Side-chain replacements in a minibinder against a Nudix hydrolase domain-containing protein

The target is a Nudix hydrolase domain-containing protein.

Target sequence: MQRVDVVYALIHDEETDKILMVHNVEQNVWSLPGGAVEKGETLEEALVREVKEETGLTTVTGGLVAINEKFFEKQGNHALLFTFQANVVTGELGAEDEGEISAIEWVDRKIANERFPYYDGGFELLLEVSIPYKFQPETK

Starting binder sequence: SERKRRFRRTARYHYEKNKKEMSPKAKKLYFRLAKYFEGDNPINYMPVAKALNRLIRNVKDEEFKDALRNILEELQ

This is the structural model for those sequences.
Amino acid sequence: MQRVDVVYALIHDEETDKILMVHNVEQNVWSLPGGAVEKGETLEEALVREVKEETGLTTVTGGLVAINEKFFEKQGNHALLFTFQANVVTGELGAEDEGEISAIEWVDRKIANERFPYYDGGFELLLEVSIPYKFQPETK
Amino acid sequence: SERKRRFRRTARYHYEKNKKEMSPKAKKLYFRLAKYFEGDNPINYMPVAKALNRLIRNVKDEEFKDALRNILEELQ
């Protein structure tokens, strides 16, 4: 199996207590904004890119809040999935490719947990944790 | 691998044939796909399948689309 790294953005509006989610057309599922890390990208670069592509928002990357692991045996992929806090800097909601993303919604924690039920302790726990992330550049 | 090199040659051939008529977005998508055909590592299905589907949606030339669909089919 080949490893694929996946990044997800936890974008939380503290005033309304809502979480940003996107609907993927081909798989007909709701998820956090995110996707596979592309060749040559850091995790942070992939996160910022995927959020911009899927939601139109420019964000800065905060701490790591979850790591999930999954085997996609049919595809031959071993996935590590990294969920990060992401904080909006600017932008207006809109997907770059509406053939890929059909909807972008702010939802409450209950709906987020119903749509994306992959975290032990739910989104409630993710909103209370943060682990530092740092990219370390090549010294040579 | 020979399969990876064949995919690279096929995609490059159609890109060079079509690039003057391709949008900036489509060209960007091509280069993001092409990275996966470089080097000696096996092709990583999930990100490559996503990159292929994005490029297919953004290319106008039907021959190019068909070549990309054939690559996607071979990855399965």
């Amino acid at each position: 199996m080949q490893r694929v790294d996946v990044v997800y953005a936890l974008i939380h509006d503290e005033e309304t207590d809502k979480i940003l989610m996107v609907h993927n057309v081909e798989q007909n599922v709701w998820s956090l904004p995110g996707g596979a890390v592309e060749k040559g990208e850091t995790l942070e670069e992939a996160l910022v890119r995927e959020v911009k592509e899927e939601t139109g928002l420019t964000t800065v990357t905060g701490g790591l809040v979850a790591i999930n692991e999954k085997f996609f045996e049919k595809q031959g992929n071993h996935a590590l999935l990294f969920t990060f806090q992401a904080n909006v800097v600017t932008g207006e909601l809109g997907a770059e490719d509406e053939g890929e993303i059909s909807a972008i919604e702010w939802v409450d924690r209950k709906i987020a947990n119903e749509r994306f039920p992959y975290y032990d302790g739910g989104f409630e726990l993710l909103l209370e944790v943060s682990i530092p992330y740092k990219f370390q550049p090549e010294t040579k | 691998s020979e399969r990876k090199r064949r995919f690279r040659r096929t995609a490059r051939y159609h890109y060079e044939k079509n690039k003057k008529e391709m949008s900036p977005k489509a060209k960007k998508l091509y280069f993001r796909l092409a990275k996966y055909f470089e080097g000696d590592n096996p092709i990583n299905y999930m990100p490559v399948a996503k990159a292929l589907n994005r490029l297919i949606r953004n290319v106008k030339d039907e021959e190019f689309k068909d070549a990309l669909r054939n690559i996607l089919e071979e990855l399965q």

Every structure and binding outcome here comes from computation, not from experiment.

Step 1 is K50L, and the binder is predicted to be far looser than the starting design, which is the template until a variant improves on it. Binder Lys50, in helix 3, forms salt bridges with target Glu50 and Glu100. With leucine, the binder cannot be placed reliably on the target. Either the lost charge or a hydrophobic group among carboxylates could be responsible. The replacement is dropped.

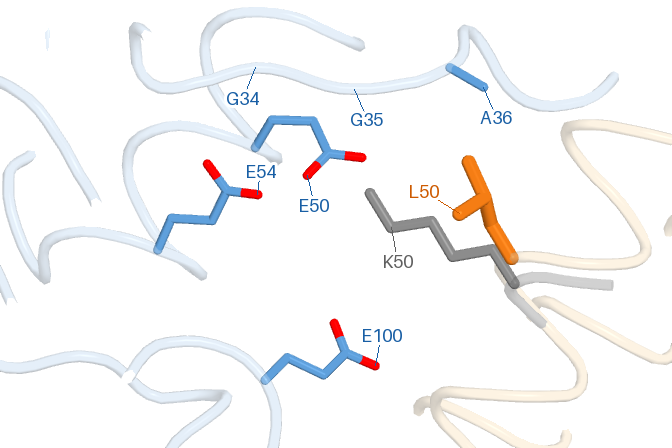
K50L is shown with the old side chain in gray, the new one in orange and target residues, including Glu50, Glu54 and Glu100, in blue. Only one of the repeated predictions is pictured each time, with dashes for its possible hydrogen bonds; a bond that most other predictions lack is treated as absent in the text.

Step 2, R32G, appears highly detrimental to predicted binding. From helix 2, binder Arg32 pairs with target Glu38 and Glu53, despite lying near the like charge of target Arg49. The glycine variant has no dependable docked arrangement. Glycine cannot make these salt bridges and also tends to destabilize helices, so both effects may contribute. Arg32 stays.

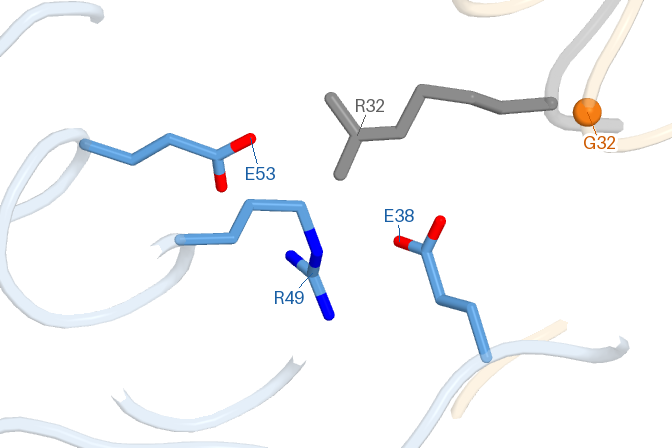
R32G is laid onto the template's pose, near target Glu38, Arg49 and Glu53.

Step 3 is Y36N, which on this prediction would make binding about the same. Binder Tyr36, in helix 2, rests against target Glu38, whereas asparagine finds no lasting partner. Binder Pro42 also stops packing against target Gln2, and binder Arg54 loses its salt bridge to target Glu38. These contacts seem dispensable in this setting. The template keeps Tyr36.

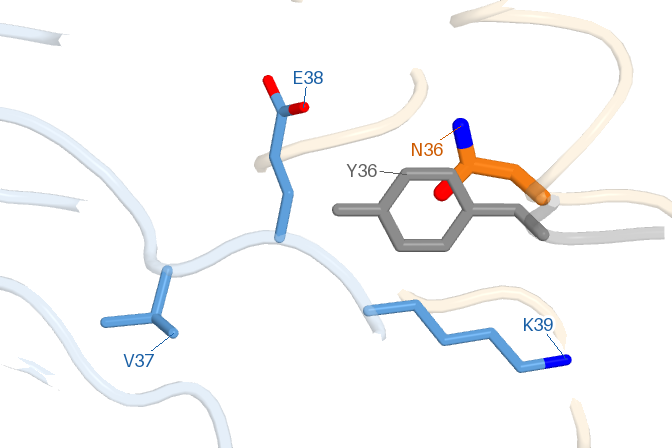
Y36N is shown beside target Val37, Glu38 and Lys39.

In step 4, the K50N variant, modelled in complex with the target, is seemingly no different as a binder. Asparagine gives up the salt bridges to target Glu50 and Glu100 and makes no steady contact of its own, and binder Pro42 again loses its packing on target Gln2. Loss of charge alone therefore cannot explain the leucine result. More plausibly, this acidic patch accepts a polar side chain and resists a hydrophobic one. Lys50 remains.

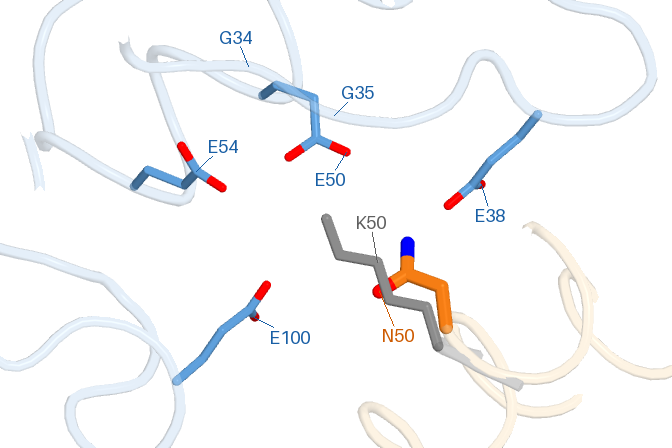
K50N is shown with target Gly34, Gly35, Glu38, Glu50, Glu54 and Glu100.

Under M46Y, step 5, predicted affinity for the target goes down. Binder Met46, in helix 3, nestles against target Phe72, Gln75 and Asn77, and its backbone hydrogen-bonds to that asparagine. With tyrosine the placement of the binder is uncertain. A rigid, bulky ring may fit poorly where flexible methionine can adapt. The template is unchanged.

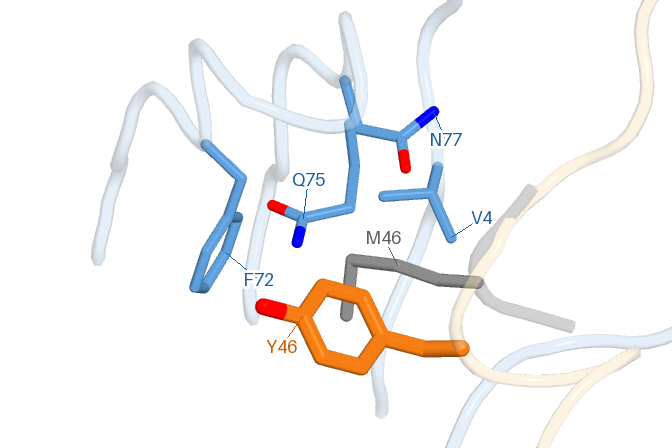
M46Y is shown among target Val4, Phe72, Gln75 and Asn77.

In step 6, the R57G variant is predicted to bind much less tightly than the template. Binder Arg57, in helix 3, lies along target loop residues Asp97, Gly99 and Glu100 and forms salt bridges with both acids. No convincing complex emerges with glycine. Packing, charge and helix propensity all fall together, so their shares in the loss cannot be separated. The replacement is set aside.

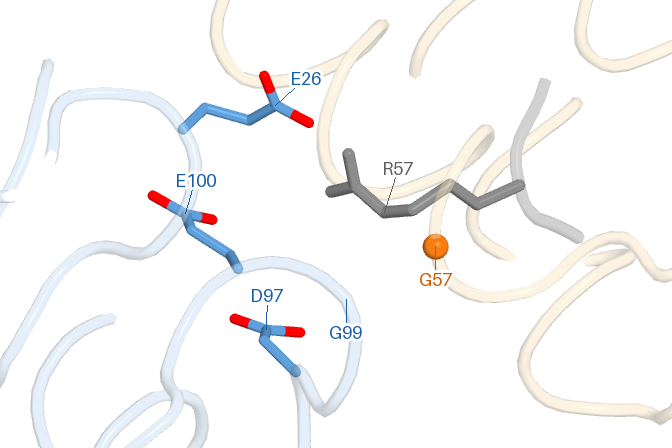
R57G is shown with target Glu26, Asp97, Gly99 and Glu100.

Step 7 is R32W, and the binder is expected to be far looser than the template. Tryptophan cannot reproduce the arginine's salt bridges to target Glu38 and Glu53, and the model settles on no trustworthy binding mode. A very large side chain fails here as glycine does, which suggests that the position needs charge or polar reach more than bulk. Arg32 is retained.

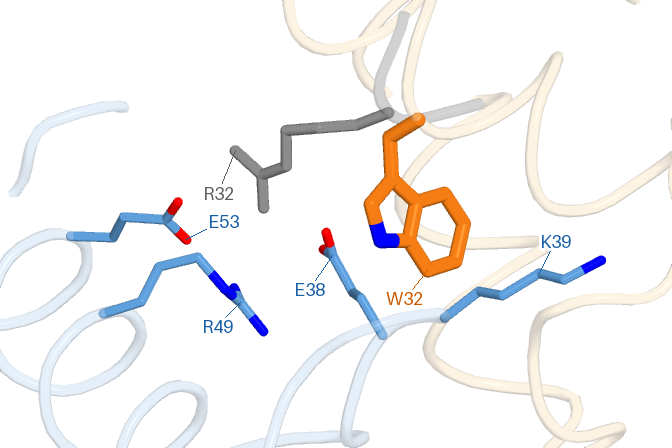
R32W is laid onto the template's pose, near target Glu38, Lys39, Arg49 and Glu53.

Step 8, M46A, appears strongly detrimental to computed binding. Alanine is probably too short to cover the surface that methionine occupies on target Phe72, Gln75 and Asn77, though the variant docks too uncertainly to show its contacts. Taken with the tyrosine result, this points to a site selective for both size and shape. Met46 stays.

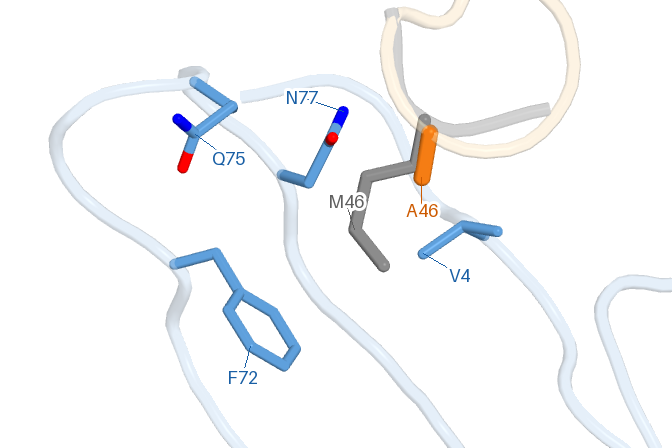
M46A is shown among target Val4, Phe72, Gln75 and Asn77.

Step 9 is N44R, which on this prediction would make binding much weaker. Binder Asn44 sits in the loop before helix 3. It packs against target Gln2, bonds to it through the backbone, and also hydrogen-bonds to target Asn77 and the backbone of target Arg3. Arginine leaves the complex poorly defined. Its long side chain probably cannot match the short-range geometry of the amide, and it is not kept.

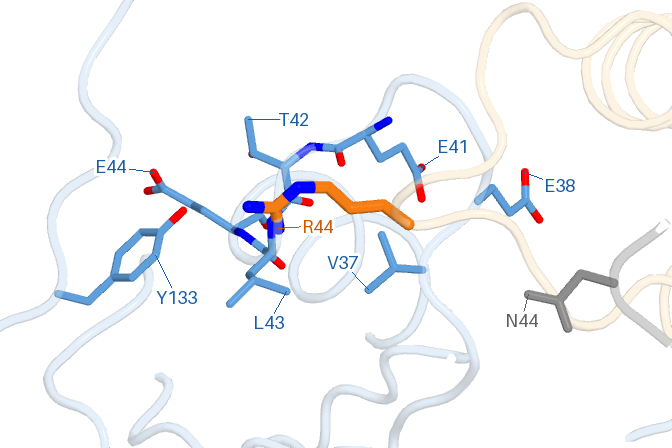
N44R is laid onto the template's pose, with target residues including Val37, Glu38, Glu41 and Tyr133.

In step 10, the N53F variant, modelled with the target, is seemingly a weaker binder. Binder Asn53, in helix 3, only grazes target Glu26, and the phenylalanine variant has no reliable placement. So slight a contact does not explain the loss, although an aromatic ring may be unwelcome beside an acidic loop. The template keeps Asn53.

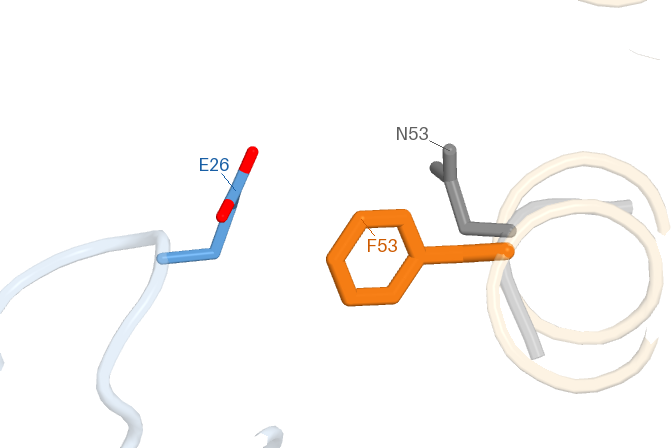
N53F is shown next to target Glu26.

Under N58H, step 11, predicted affinity holds steady. Binder Asn58, in helix 3, makes only marginal contact with target Asp97, while histidine packs against it. The closer contact brings no evident benefit, perhaps because it does little to offset the water it displaces. Asn58 remains.

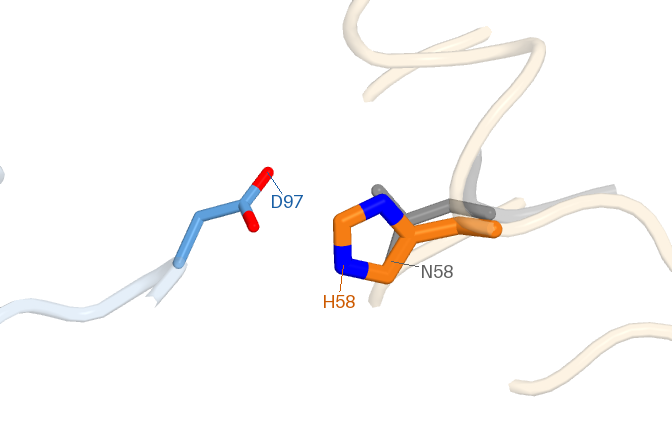
N58H is shown next to target Asp97.

In step 12, the N41E variant is predicted to bind more tightly than the template. Binder Asn41, in the loop between helices 2 and 3, has no consistent target contact. Glutamate forms a salt bridge with target Lys39, while binder Pro42 loses its packing on target Gln2. The gain plausibly comes from matching a positive residue on an otherwise largely acidic surface. N41E joins the template.

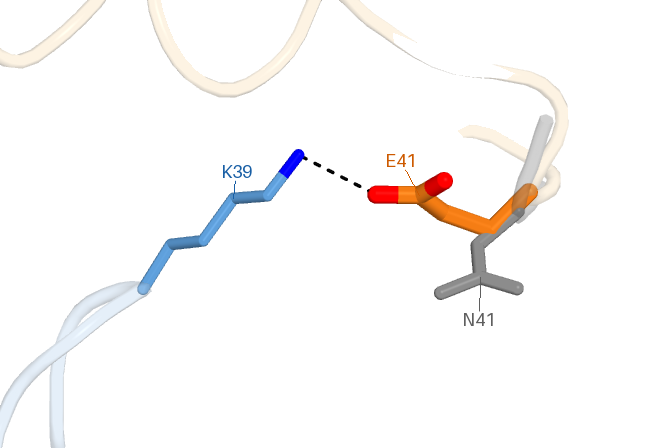
N41E is shown next to target Lys39.

Step 13 is K25R, and the binder is expected to be tighter than the template. Binder Lys25, in helix 2, lies against target Glu96 and hydrogen-bonds to its backbone. Arginine keeps the packing and exchanges that bond for a salt bridge with Glu96, a pairing suited to its broad guanidinium group. Elsewhere, binder Arg32 gains packing on target Arg49, binder Arg54 on target Glu100, and binder Asn58 hydrogen-bonds to target Asp97. Binder Lys50 loses its bridges to target Glu50 and Glu100. The benefit may therefore be spread across the interface. K25R is carried forward.

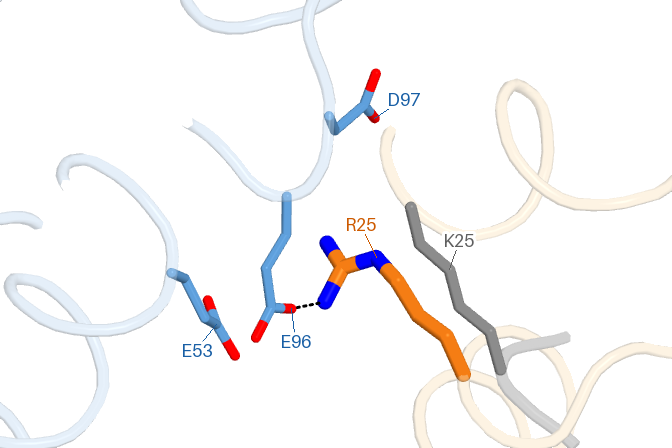
K25R is shown with target Glu53, Glu96 and Asp97.

Step 14, A51I, appears beneficial to predicted binding. Binder Ala51, in helix 3, makes no stable target contact, whereas isoleucine reaches target Glu38. Binder Met46 trades target Gln75 for Val4, binder Pro47 meets target Ala36, and binder Arg54 swaps a salt bridge with target Glu38 for one with Glu54. The larger side chain may fill a gap beside the nonpolar stem of Glu38 and reseat the helix. A51I enters the template.

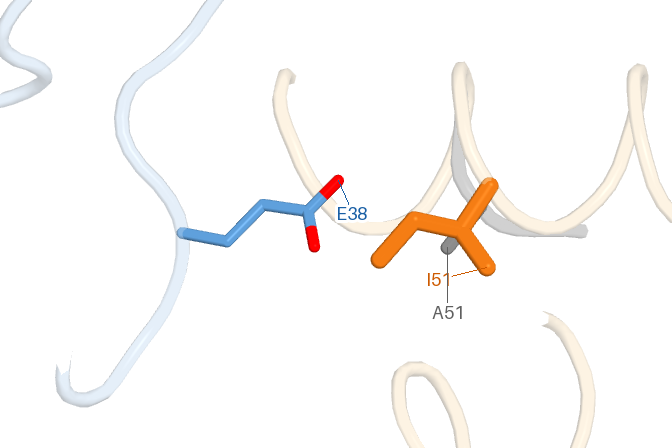
A51I is shown next to target Glu38.

Step 15 is N53R, which on this prediction would leave binding about the same. Arginine turns the glancing contact of binder Asn53 with target Glu26 into a salt bridge. The pair may only just repay the cost of ordering and desolvating the side chains. The position seems to tolerate polar residues better than phenylalanine. Asn53 stays.

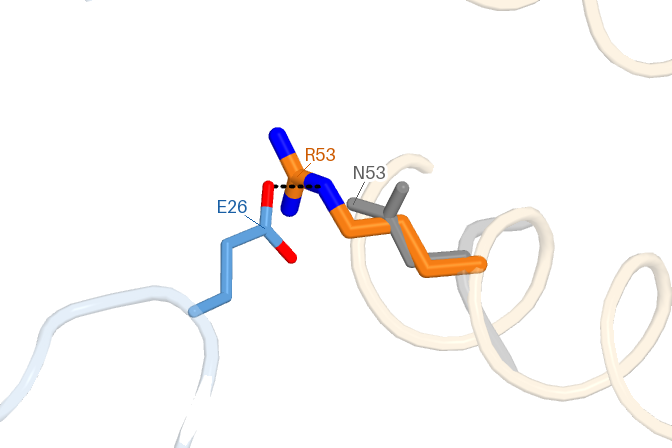
N53R is shown next to target Glu26.

In step 16, the R57K variant, modelled in the complex, is seemingly a stronger binder. Lysine still lies against target Gly99 and Glu100 but lacks the arginine's salt bridges to Asp97 and Glu100. Binder Arg25 now pairs with target Asp97, and both it and binder Arg54 pack against target Glu53. Lysine may free Asp97 for a better-placed partner. This also suggests that glycine at position 57 costs more than the salt bridges alone. R57K is adopted.

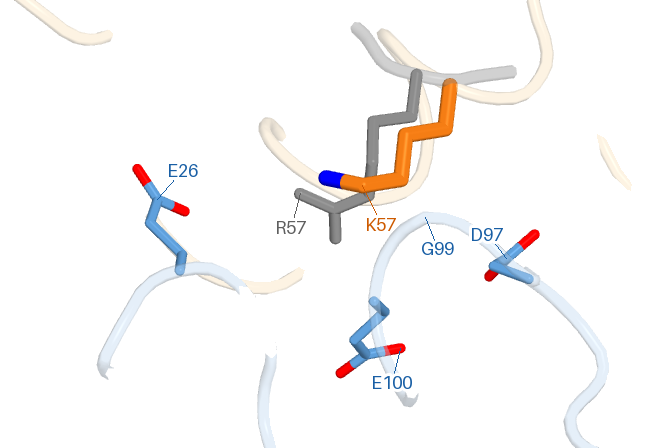
R57K is shown with target Glu26, Asp97, Gly99 and Glu100.

Under R54T, step 17, predicted affinity goes down. Binder Arg54, in helix 3, forms salt bridges with target Glu50, Glu53, Glu54 and Glu100. Threonine manages only packing and a hydrogen bond with Glu100. Binder Lys50 also loses its bonds to target Glu54 and the Gly34 backbone, and binder Lys57 leaves target Gly99. Removing the like charge near target Arg49 apparently does not make up for leaving the acidic cluster unpaired. Arg54 is retained.

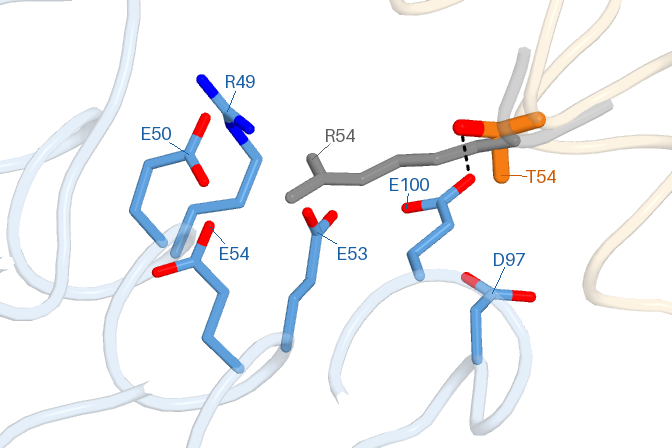
R54T is shown with target Arg49, Glu50, Glu53, Glu54, Asp97 and Glu100.

The best design overall is K25R/N41E/A51I/R57K. It is predicted to bind far better than the start, and its interface is modelled with confidence.

Final binder sequence: SERKRRFRRTARYHYEKNKKEMSPRAKKLYFRLAKYFEGDEPINYMPVAKILNRLIKNVKDEEFKDALRNILEELQ

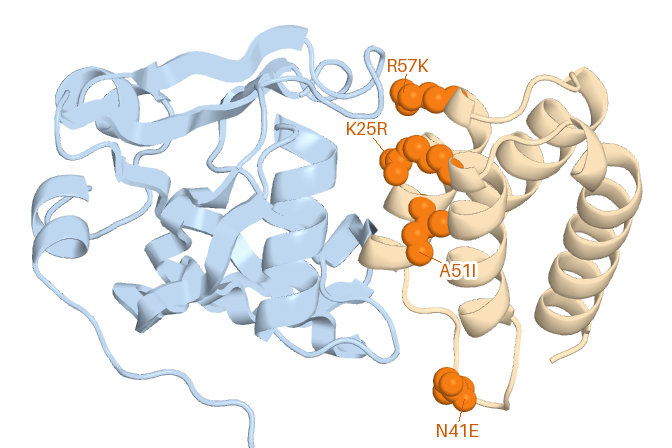
The whole final complex is shown with the target in pale blue, the binder in pale orange and the K25R/N41E/A51I/R57K side chains as orange spheres.

The predictions favor long, positive binder side chains facing the target's acids. Binder Arg32 pairs with target Glu38 and Glu53, binder Arg54 with the cluster of target Glu50, Glu53, Glu54 and Glu100, and binder Arg25 with target Glu53 and Asp97. At binder position 57, lysine lying along target Gly99 and Glu100 is preferred to arginine. The charge preference reverses at binder position 41, where glutamate meets target Lys39.

They also favor a close fit in the binder's loop and early helix 3: a compact amide at position 44 for target Gln2, Arg3 and Asn77, flexible methionine at 46 for target Val4, Phe72 and Asn77, and isoleucine at 51 against target Glu38.

The changes predicted to be worth avoiding in the binder are glycine at 32 or 57, tryptophan at 32, arginine at 44, alanine or tyrosine at 46, leucine at 50, phenylalanine at 53 and threonine at 54. The polar replacements tried at 36, 50, 53 and 58 change little, so a contact gained or lost does not by itself imply a change in predicted binding.